The nanobody in this series covers a surface of a head-tail adaptor protein made mostly of β-strands, where hydrophobic side chains and exposed backbone lie among positively charged arginine and lysine residues. All structures and effects here are computed, by comparing predicted interfaces, rather than measured.

Target sequence: MSDKPLNPGDLNCRVILREVKSGRGPLGEVLPAAPVVMGKAWAKIEPISNRKIRSADQQQIVETCLFTLYPRRDISIDWQIVTTAGVFTVRVVDRVSHADRILITGEADIRHDRTEP

Starting nanobody: EVQLLESGGGEVQPGGSLRLSCAASGFTIDDEIMSWYRQAPGKQREWVSTIYFGGFTDYAESVKGRFTISRDNAKNTLYLQMSSLRAEDTAVYYCAKATWRGMSGYEPITGLYWGQGTLVTVKP

Computed backbone of the complex, before any changes:
Amino acid sequence: MSDKPLNPGDLNCRVILREVKSGRGPLGEVLPAAPVVMGKAWAKIEPISNRKIRSADQQQIVETCLFTLYPRRDISIDWQIVTTAGVFTVRVVDRVSHADRILITGEADIRHDRTEP
Amino acid sequence: EVQLLESGGGEVQPGGSLRLSCAASGFTIDDEIMSWYRQAPGKQREWVSTIYFGGFTDYAESVKGRFTISRDNAKNTLYLQMSSLRAEDTAVYYCAKATWRGMSGYEPITGLYWGQGTLVTVKP
């Protein structure tokens, strides 16, 4: 499937990489968790699956996407990838299958997130 | 040249509403991450809200359900609609644009470009 070198033109989606961190105030107190933007990147985004989850009084659709980026060392599980379709939480980071890219599996509930028109 | 000009601040009674505006020039706000921050006297500047390209929005817990960030791309203007205002919302409010260092395939954030701020006072 990926015997070919990565085609840079396939990385055509702009995404924001962010971490949710608890900060500290001047006295060392733990502040509420807040998103910390780390950077923006080009990515290839491929849907992998959608599944329905029923909670007590709501139905949610969980989308799983595969993100292809140039190799990076800073992305970790539980980082977030912000896209035009929603925010995905990093669940898997594959740095070993390919020398010229990393593959990230991300999950999101995108049906009624803050990006809904 | 990048410029951010905030307006719409003023005095308001508790429970009242204000809409802040941030007129942007030198870039297109639709292509950027735009944020509101605030700074109360004697305190550190704190994050209030962010709007991302594609329209996703996020809020500090202290303002969720009361504040709404939005933008008007035709006017290149960012807004913060504030409602149910409380005394602890008194602060200078700043519009902010993320800045980036360009590299192939990845642009790390380098900081924020700030406006001059607009004062919101919620009377006790």

Numbering runs sequentially along each chain and follows no antibody scheme. At the start, binder Ile33 in CDR1 and Tyr52 and Phe53 in CDR2 gather around target Ile16, while CDR3 runs along the target strand from Val37 to Trp42. From the binder's framework, Gln44 meets target Pro26, and Trp47 covers target Ala34 and Pro35. Each design is made from, and compared with, the template: the best design so far, initially the starting nanobody. Every replacement is in the binder.

Design 1. Is P108I predicted to raise, lower or preserve binding to the target?

Result: Raise it. In CDR3, the proline only grazes target Met38 and Gly39. Isoleucine touches them just as lightly and also brushes target Arg72 and Asp74. Meanwhile, hydrogen bonds from binder Gly105 to target Trp42 and from binder Tyr106 to target Arg72 disappear, so the contacts do not readily explain the gain. P108I joins the template.

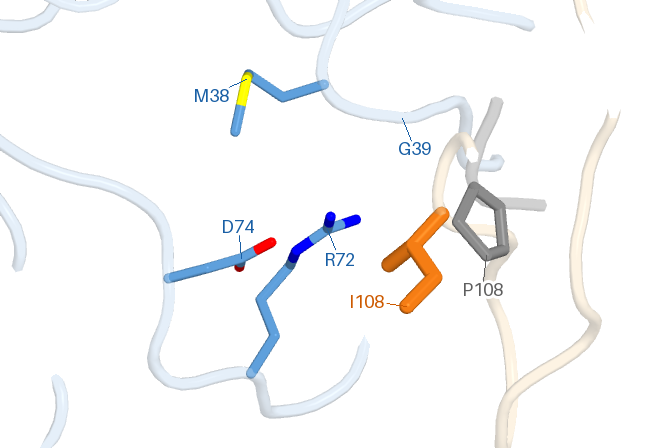
P108I, with the old side chain in gray, the new one in orange, and target Met38, Gly39, Arg72 and Asp74 in blue. Only one of the repeated predictions is pictured each time, with dashes for its possible hydrogen bonds; the discussion ignores those that don't recur across predictions.

Design 2. For the W100D variant, what is the direction of any change in predicted binding?

Result: No appreciable change. The CDR3 tryptophan lies against target Val37, Gly39 and Lys40. Aspartate keeps only Lys40, forming a salt bridge with it as binder Glu107 loses its own. The lysine seems to swap partners, and small packing gains elsewhere may offset the missing ring. The template stays as it is.

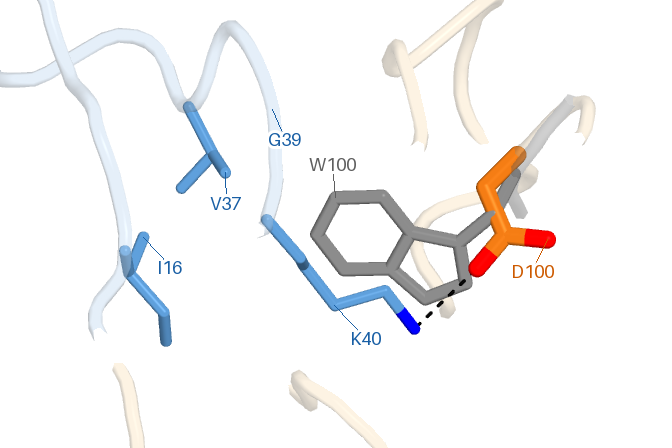
W100D beside target Ile16, Val37, Gly39 and Lys40.

Design 3. Is E107D+I109H harmful or helpful to the modelled complex?

Result: Very harmful. In the template, these CDR3 residues hydrogen-bond backbone to backbone with target Lys40 and Met38. Binder Glu107 also forms salt bridges with target Arg14 and Lys40, while Ile109 rests on target Val37 and Met38. The variant cannot be placed reliably on the target and is dropped. A shorter acid may miss its partners, or histidine may suit the hydrophobic patch poorly, but the two effects cannot be separated.

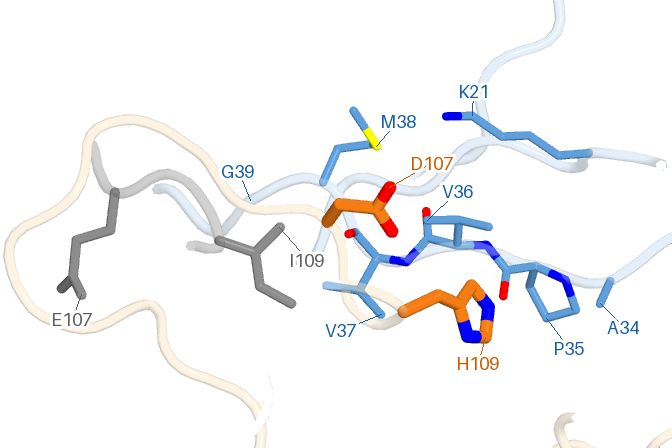
E107D+I109H laid onto the template's pose, near target Lys21 and the stretch from Ala34 to Gly39.

Design 4. Is F56R favourable or unfavourable for predicted binding?

Result: Strongly unfavourable. Phe56, in CDR2, covers target Val82 and Val87. With arginine there is no trustworthy pose from which to read contacts. A plausible cause is that a positive charge now faces two hydrophobic valines, with target Arg18 nearby to repel it. The template keeps its phenylalanine.

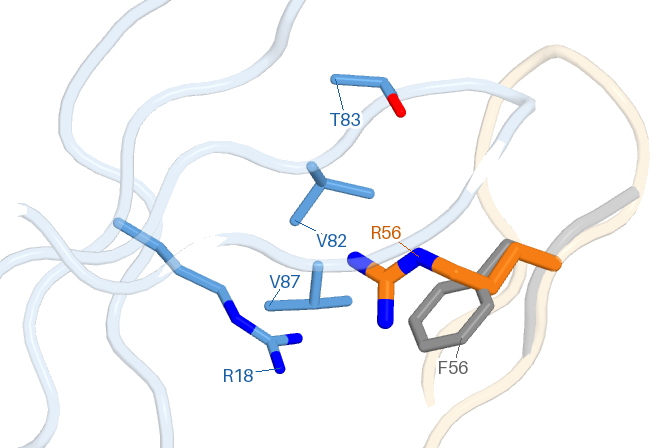
F56R laid onto the template's pose, with target Arg18, Val82, Thr83 and Val87.

Design 5. How is computed binding affected by D58L?

Result: Negatively, and by a lot. Asp58, also in CDR2, forms a salt bridge with target Arg18. Leucine is similar in shape but has no charge to offer, and the binder's position becomes uncertain. This suggests that the charge pair helps anchor the loop. Asp58 stays.

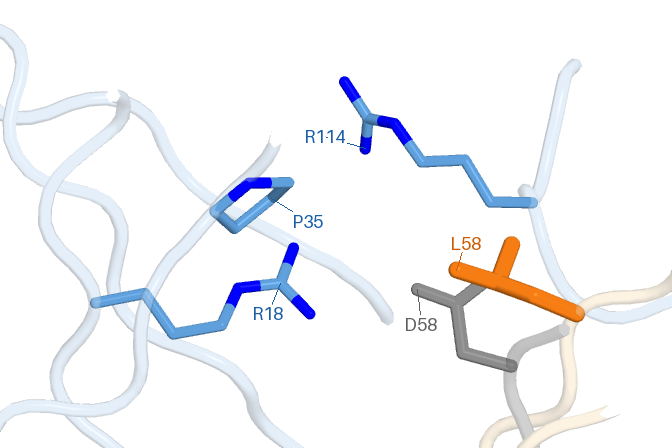
D58L with target Arg18, Pro35 and Arg114.

Design 6. Is W100F expected to raise, lower or preserve binding?

Result: Raise it. Phenylalanine meets the same target residues as tryptophan: Val37, Gly39 and Lys40. The contacts alone therefore do not explain the improvement. Perhaps the smaller ring fits more easily while retaining the hydrophobic coverage that aspartate gives up. The template now carries P108I+W100F.

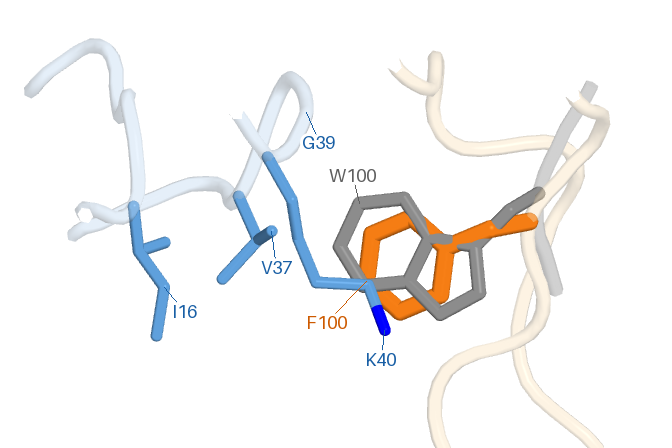
W100F beside target Ile16, Val37, Gly39 and Lys40.

Design 7. For I108P+I109L, which way, if any, does predicted binding move?

Result: Downward. Proline, like isoleucine at 108, only skims target Met38 and Gly39. Leucine at 109 keeps the backbone hydrogen bond and packing with target Met38, but both it and binder Ile33 lose touch with target Val37. New hydrogen bonds from binder Gly105 and Tyr106 apparently do not compensate. Because this design also undoes a helpful replacement, leucine's share of the loss is unclear. Neither replacement is kept.

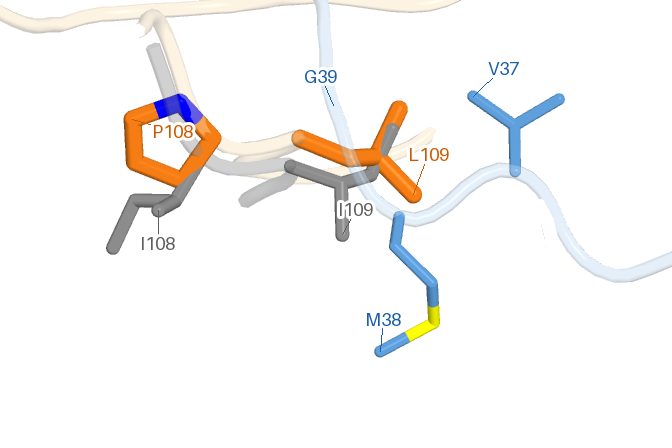
I108P+I109L along target Val37, Met38 and Gly39.

Design 8. Is A98Y harmful or helpful to the predicted complex?

Result: Neither; it is roughly neutral. Ala98 in CDR3 has no lasting contact with the target, whereas tyrosine reaches target Val37. Binder Glu107 loses its salt bridge to target Lys40, so the two changes may cancel. The template retains alanine.

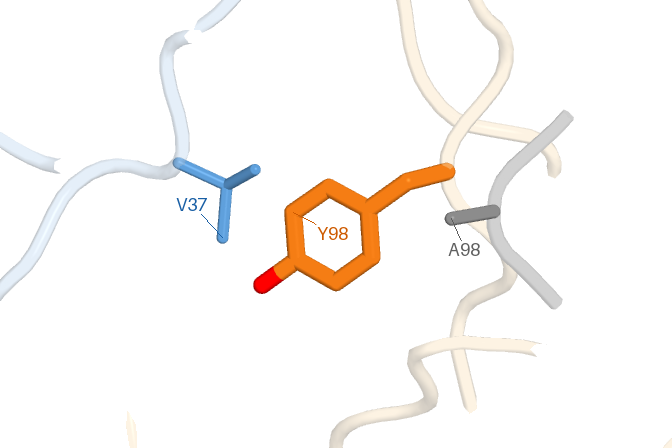
A98Y next to target Val37.

Design 9. Is M103R favourable or unfavourable for modelled binding?

Result: Neither; it looks neutral. At this CDR3 position, neither methionine nor arginine steadily engages the target, which probably explains why a positive charge is tolerated. Nearby, binder Ser104 and Glu107 gain hydrogen bonds to target Trp42 and Arg72, respectively, while binder Tyr106 leaves target Ala41. The template is unchanged.

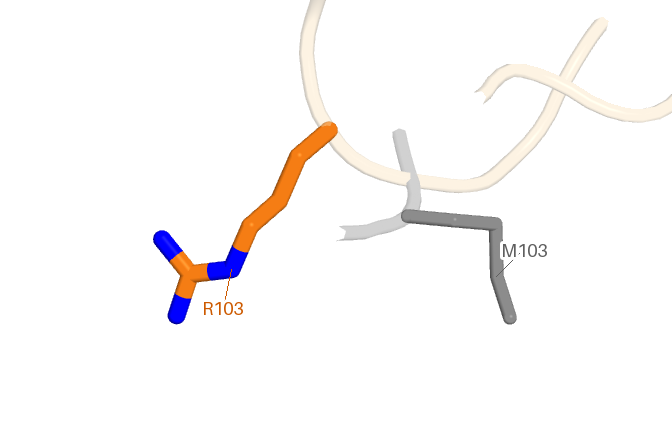
M103R, with no target residue close enough to be drawn.

Design 10. How is predicted binding affected by F56M?

Result: It isn't, really. Phenylalanine contacts target Val82 and Val87; methionine keeps Val82 and trades Val87 for target Thr83 and Thr84. Taken with the arginine variant, this suggests that the site needs a hydrophobic side chain, though not necessarily a ring. The template stays the same.

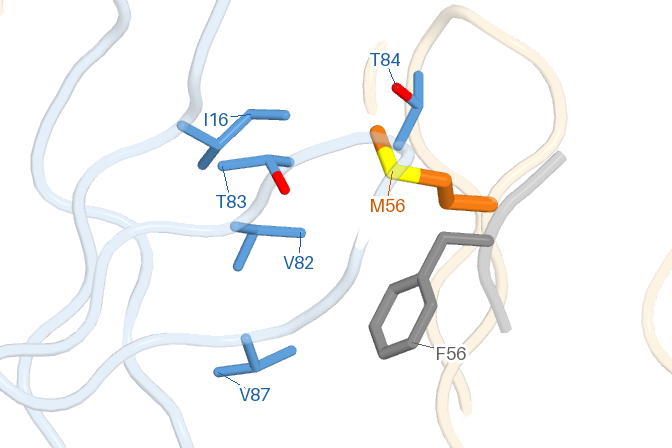
F56M among target Ile16, Val82, Thr83, Thr84 and Val87.

Design 11. Does F53G+Y106D raise, lower or preserve computed binding?

Result: Lowers it. Phe53 in CDR2 lies across target Arg14, Val15 and Ile16, and glycine holds none of these contacts. Tyr106 in CDR3 leans on target Ala41 and Arg72, whereas aspartate merely brushes target Lys40, Tyr70 and Arg72. Binder Gly105 regains its backbone hydrogen bond to target Trp42, but the lost aromatic packing probably outweighs it. The cost cannot be assigned to either ring alone, and the template keeps both.

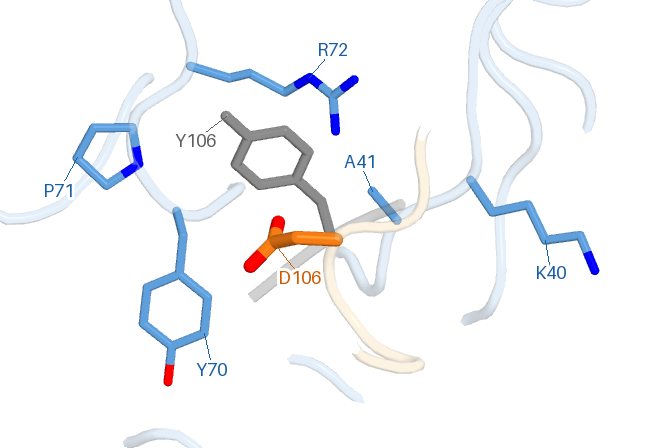
Y106D with target Lys40, Ala41, Tyr70, Pro71 and Arg72.

Design 12. For Y106F+I109L, what is the direction of any change in expected binding?

Result: Downward. Without its hydroxyl, the ring at 106 shifts from target Ala41 and Arg72 to target Tyr70. Leucine preserves isoleucine's contacts with target Val37 and Met38, but binder Glu107 loses its salt bridge to target Lys40. The ring's shift or leucine's different branching could be responsible, since neither replacement is tested alone. The pair is set aside.

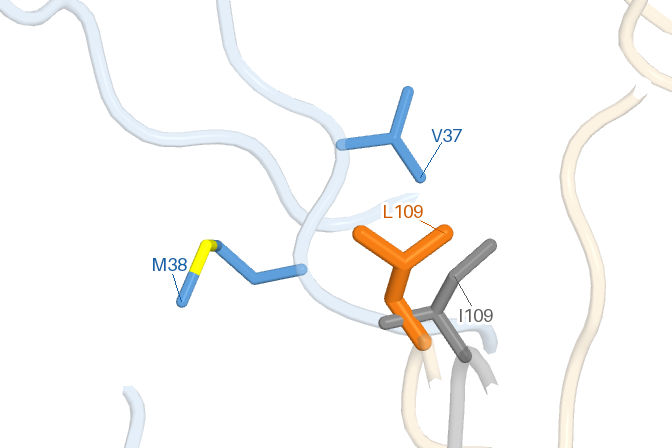
I109L against target Val37 and Met38.

Design 13. Is I33W harmful or helpful to the modelled complex?

Result: Severely harmful. Ile33 in CDR1 nestles against target Ile16 and Val37. With tryptophan, the prediction settles on no dependable arrangement of the two proteins. The large ring is probably too bulky for this spot amid the other contacts. Ile33 stays.

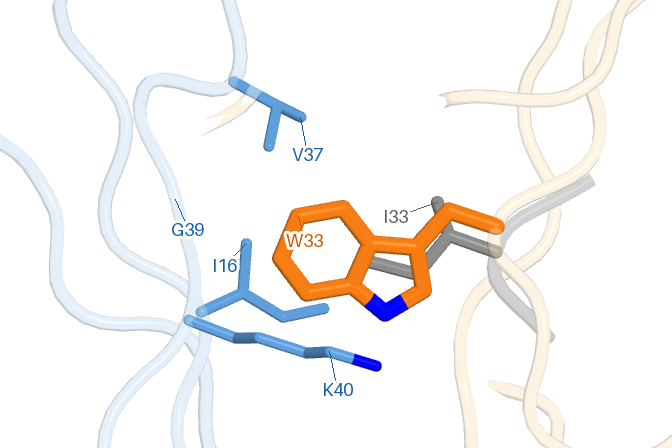
I33W with target Ile16, Val37, Gly39 and Lys40.

Design 14. Is I33L+I109Q favourable or unfavourable for predicted binding?

Result: Unfavourable. Leucine still meets target Ile16 and Val37, and glutamine still meets target Val37 and Met38 with the backbone hydrogen bond intact. The shifts elsewhere match those in the neutral Design 9, so the contacts leave the loss unexplained. A polar amide may be costly on this hydrophobic patch, or leucine may fit less snugly. Neither enters the template.

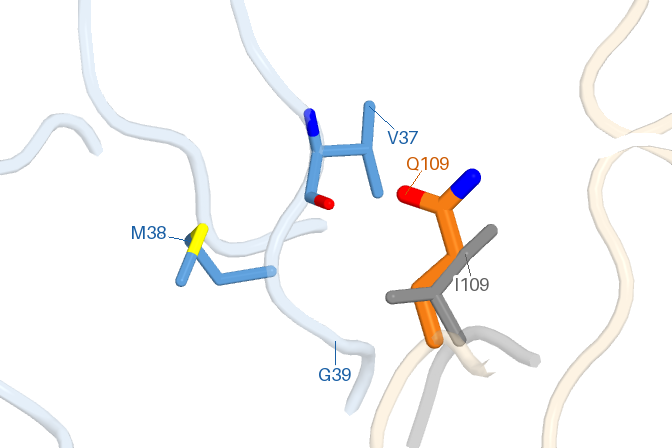
I109Q beside target Val37, Met38 and Gly39.

Design 15. How is computed binding affected by F56M+I109A?

Result: Positively. Methionine keeps target Val82 and touches target Gly86 in place of Val87. Alanine, though small, retains isoleucine's contacts with target Val37 and Met38, including the backbone hydrogen bond. Since F56M alone is neutral in the same template, the gain points to I109A, by itself or in concert with methionine. A short side chain may let the two backbones pair more comfortably, which would fit the poorer designs carrying leucine, glutamine or histidine there. Both replacements are kept.

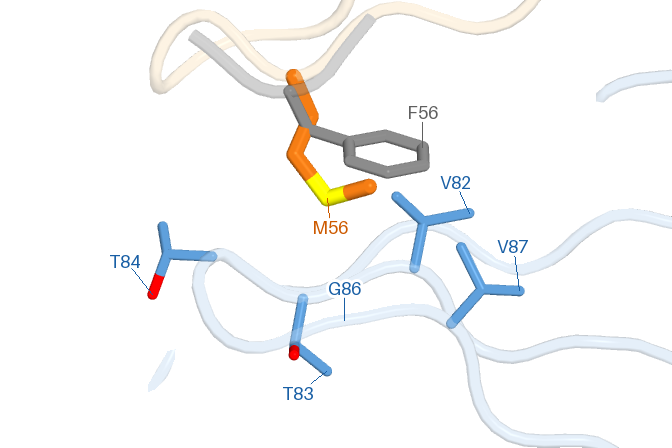
F56M with target Val82, Thr83, Thr84, Gly86 and Val87.

The best design overall is Design 15, which carries F56M+W100F+P108I+I109A. It is predicted to bind far better than the starting nanobody, with moderate confidence in the modelled interface.

Its sequence: EVQLLESGGGEVQPGGSLRLSCAASGFTIDDEIMSWYRQAPGKQREWVSTIYFGGMTDYAESVKGRFTISRDNAKNTLYLQMSSLRAEDTAVYYCAKATFRGMSGYEIATGLYWGQGTLVTVKP

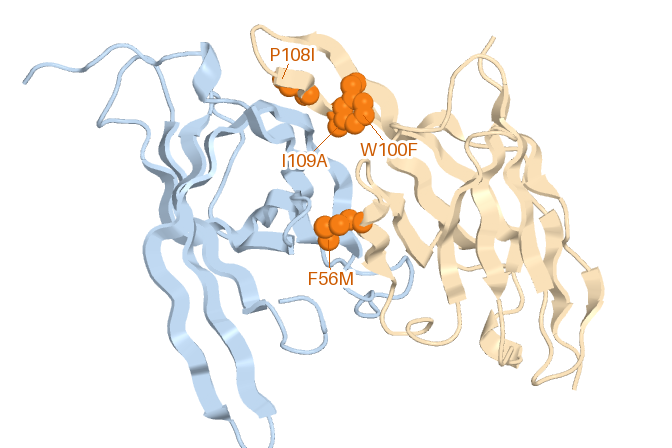
The whole final complex, with the target in pale blue, the binder in pale orange, and the side chains that differ from the start as orange spheres.

Against this target, the predictions favour a binder that covers the hydrophobic strand surface and places acids beside its positive charges. Binder Asp58 pairs with target Arg18, which also hydrogen-bonds to binder Tyr52, and binder Glu107 pairs with target Lys40. Backbone hydrogen bonds from binder positions 107 and 109 fasten CDR3 to target Lys40 and Met38.

For packing, the preferred binder has isoleucine at 33, phenylalanine or methionine at 56, phenylalanine at 100, isoleucine over proline at 108 and, at least alongside Met56, alanine at 109. Its Phe53 and Tyr106 appear worth keeping, although the evidence comes from paired replacements, while the changes tried at 98 and 103 bring no predicted benefit. The clearest things to avoid are great bulk at 33, a positive charge at 56, loss of the acid at 58, and a shorter acid at 107 combined with histidine at 109.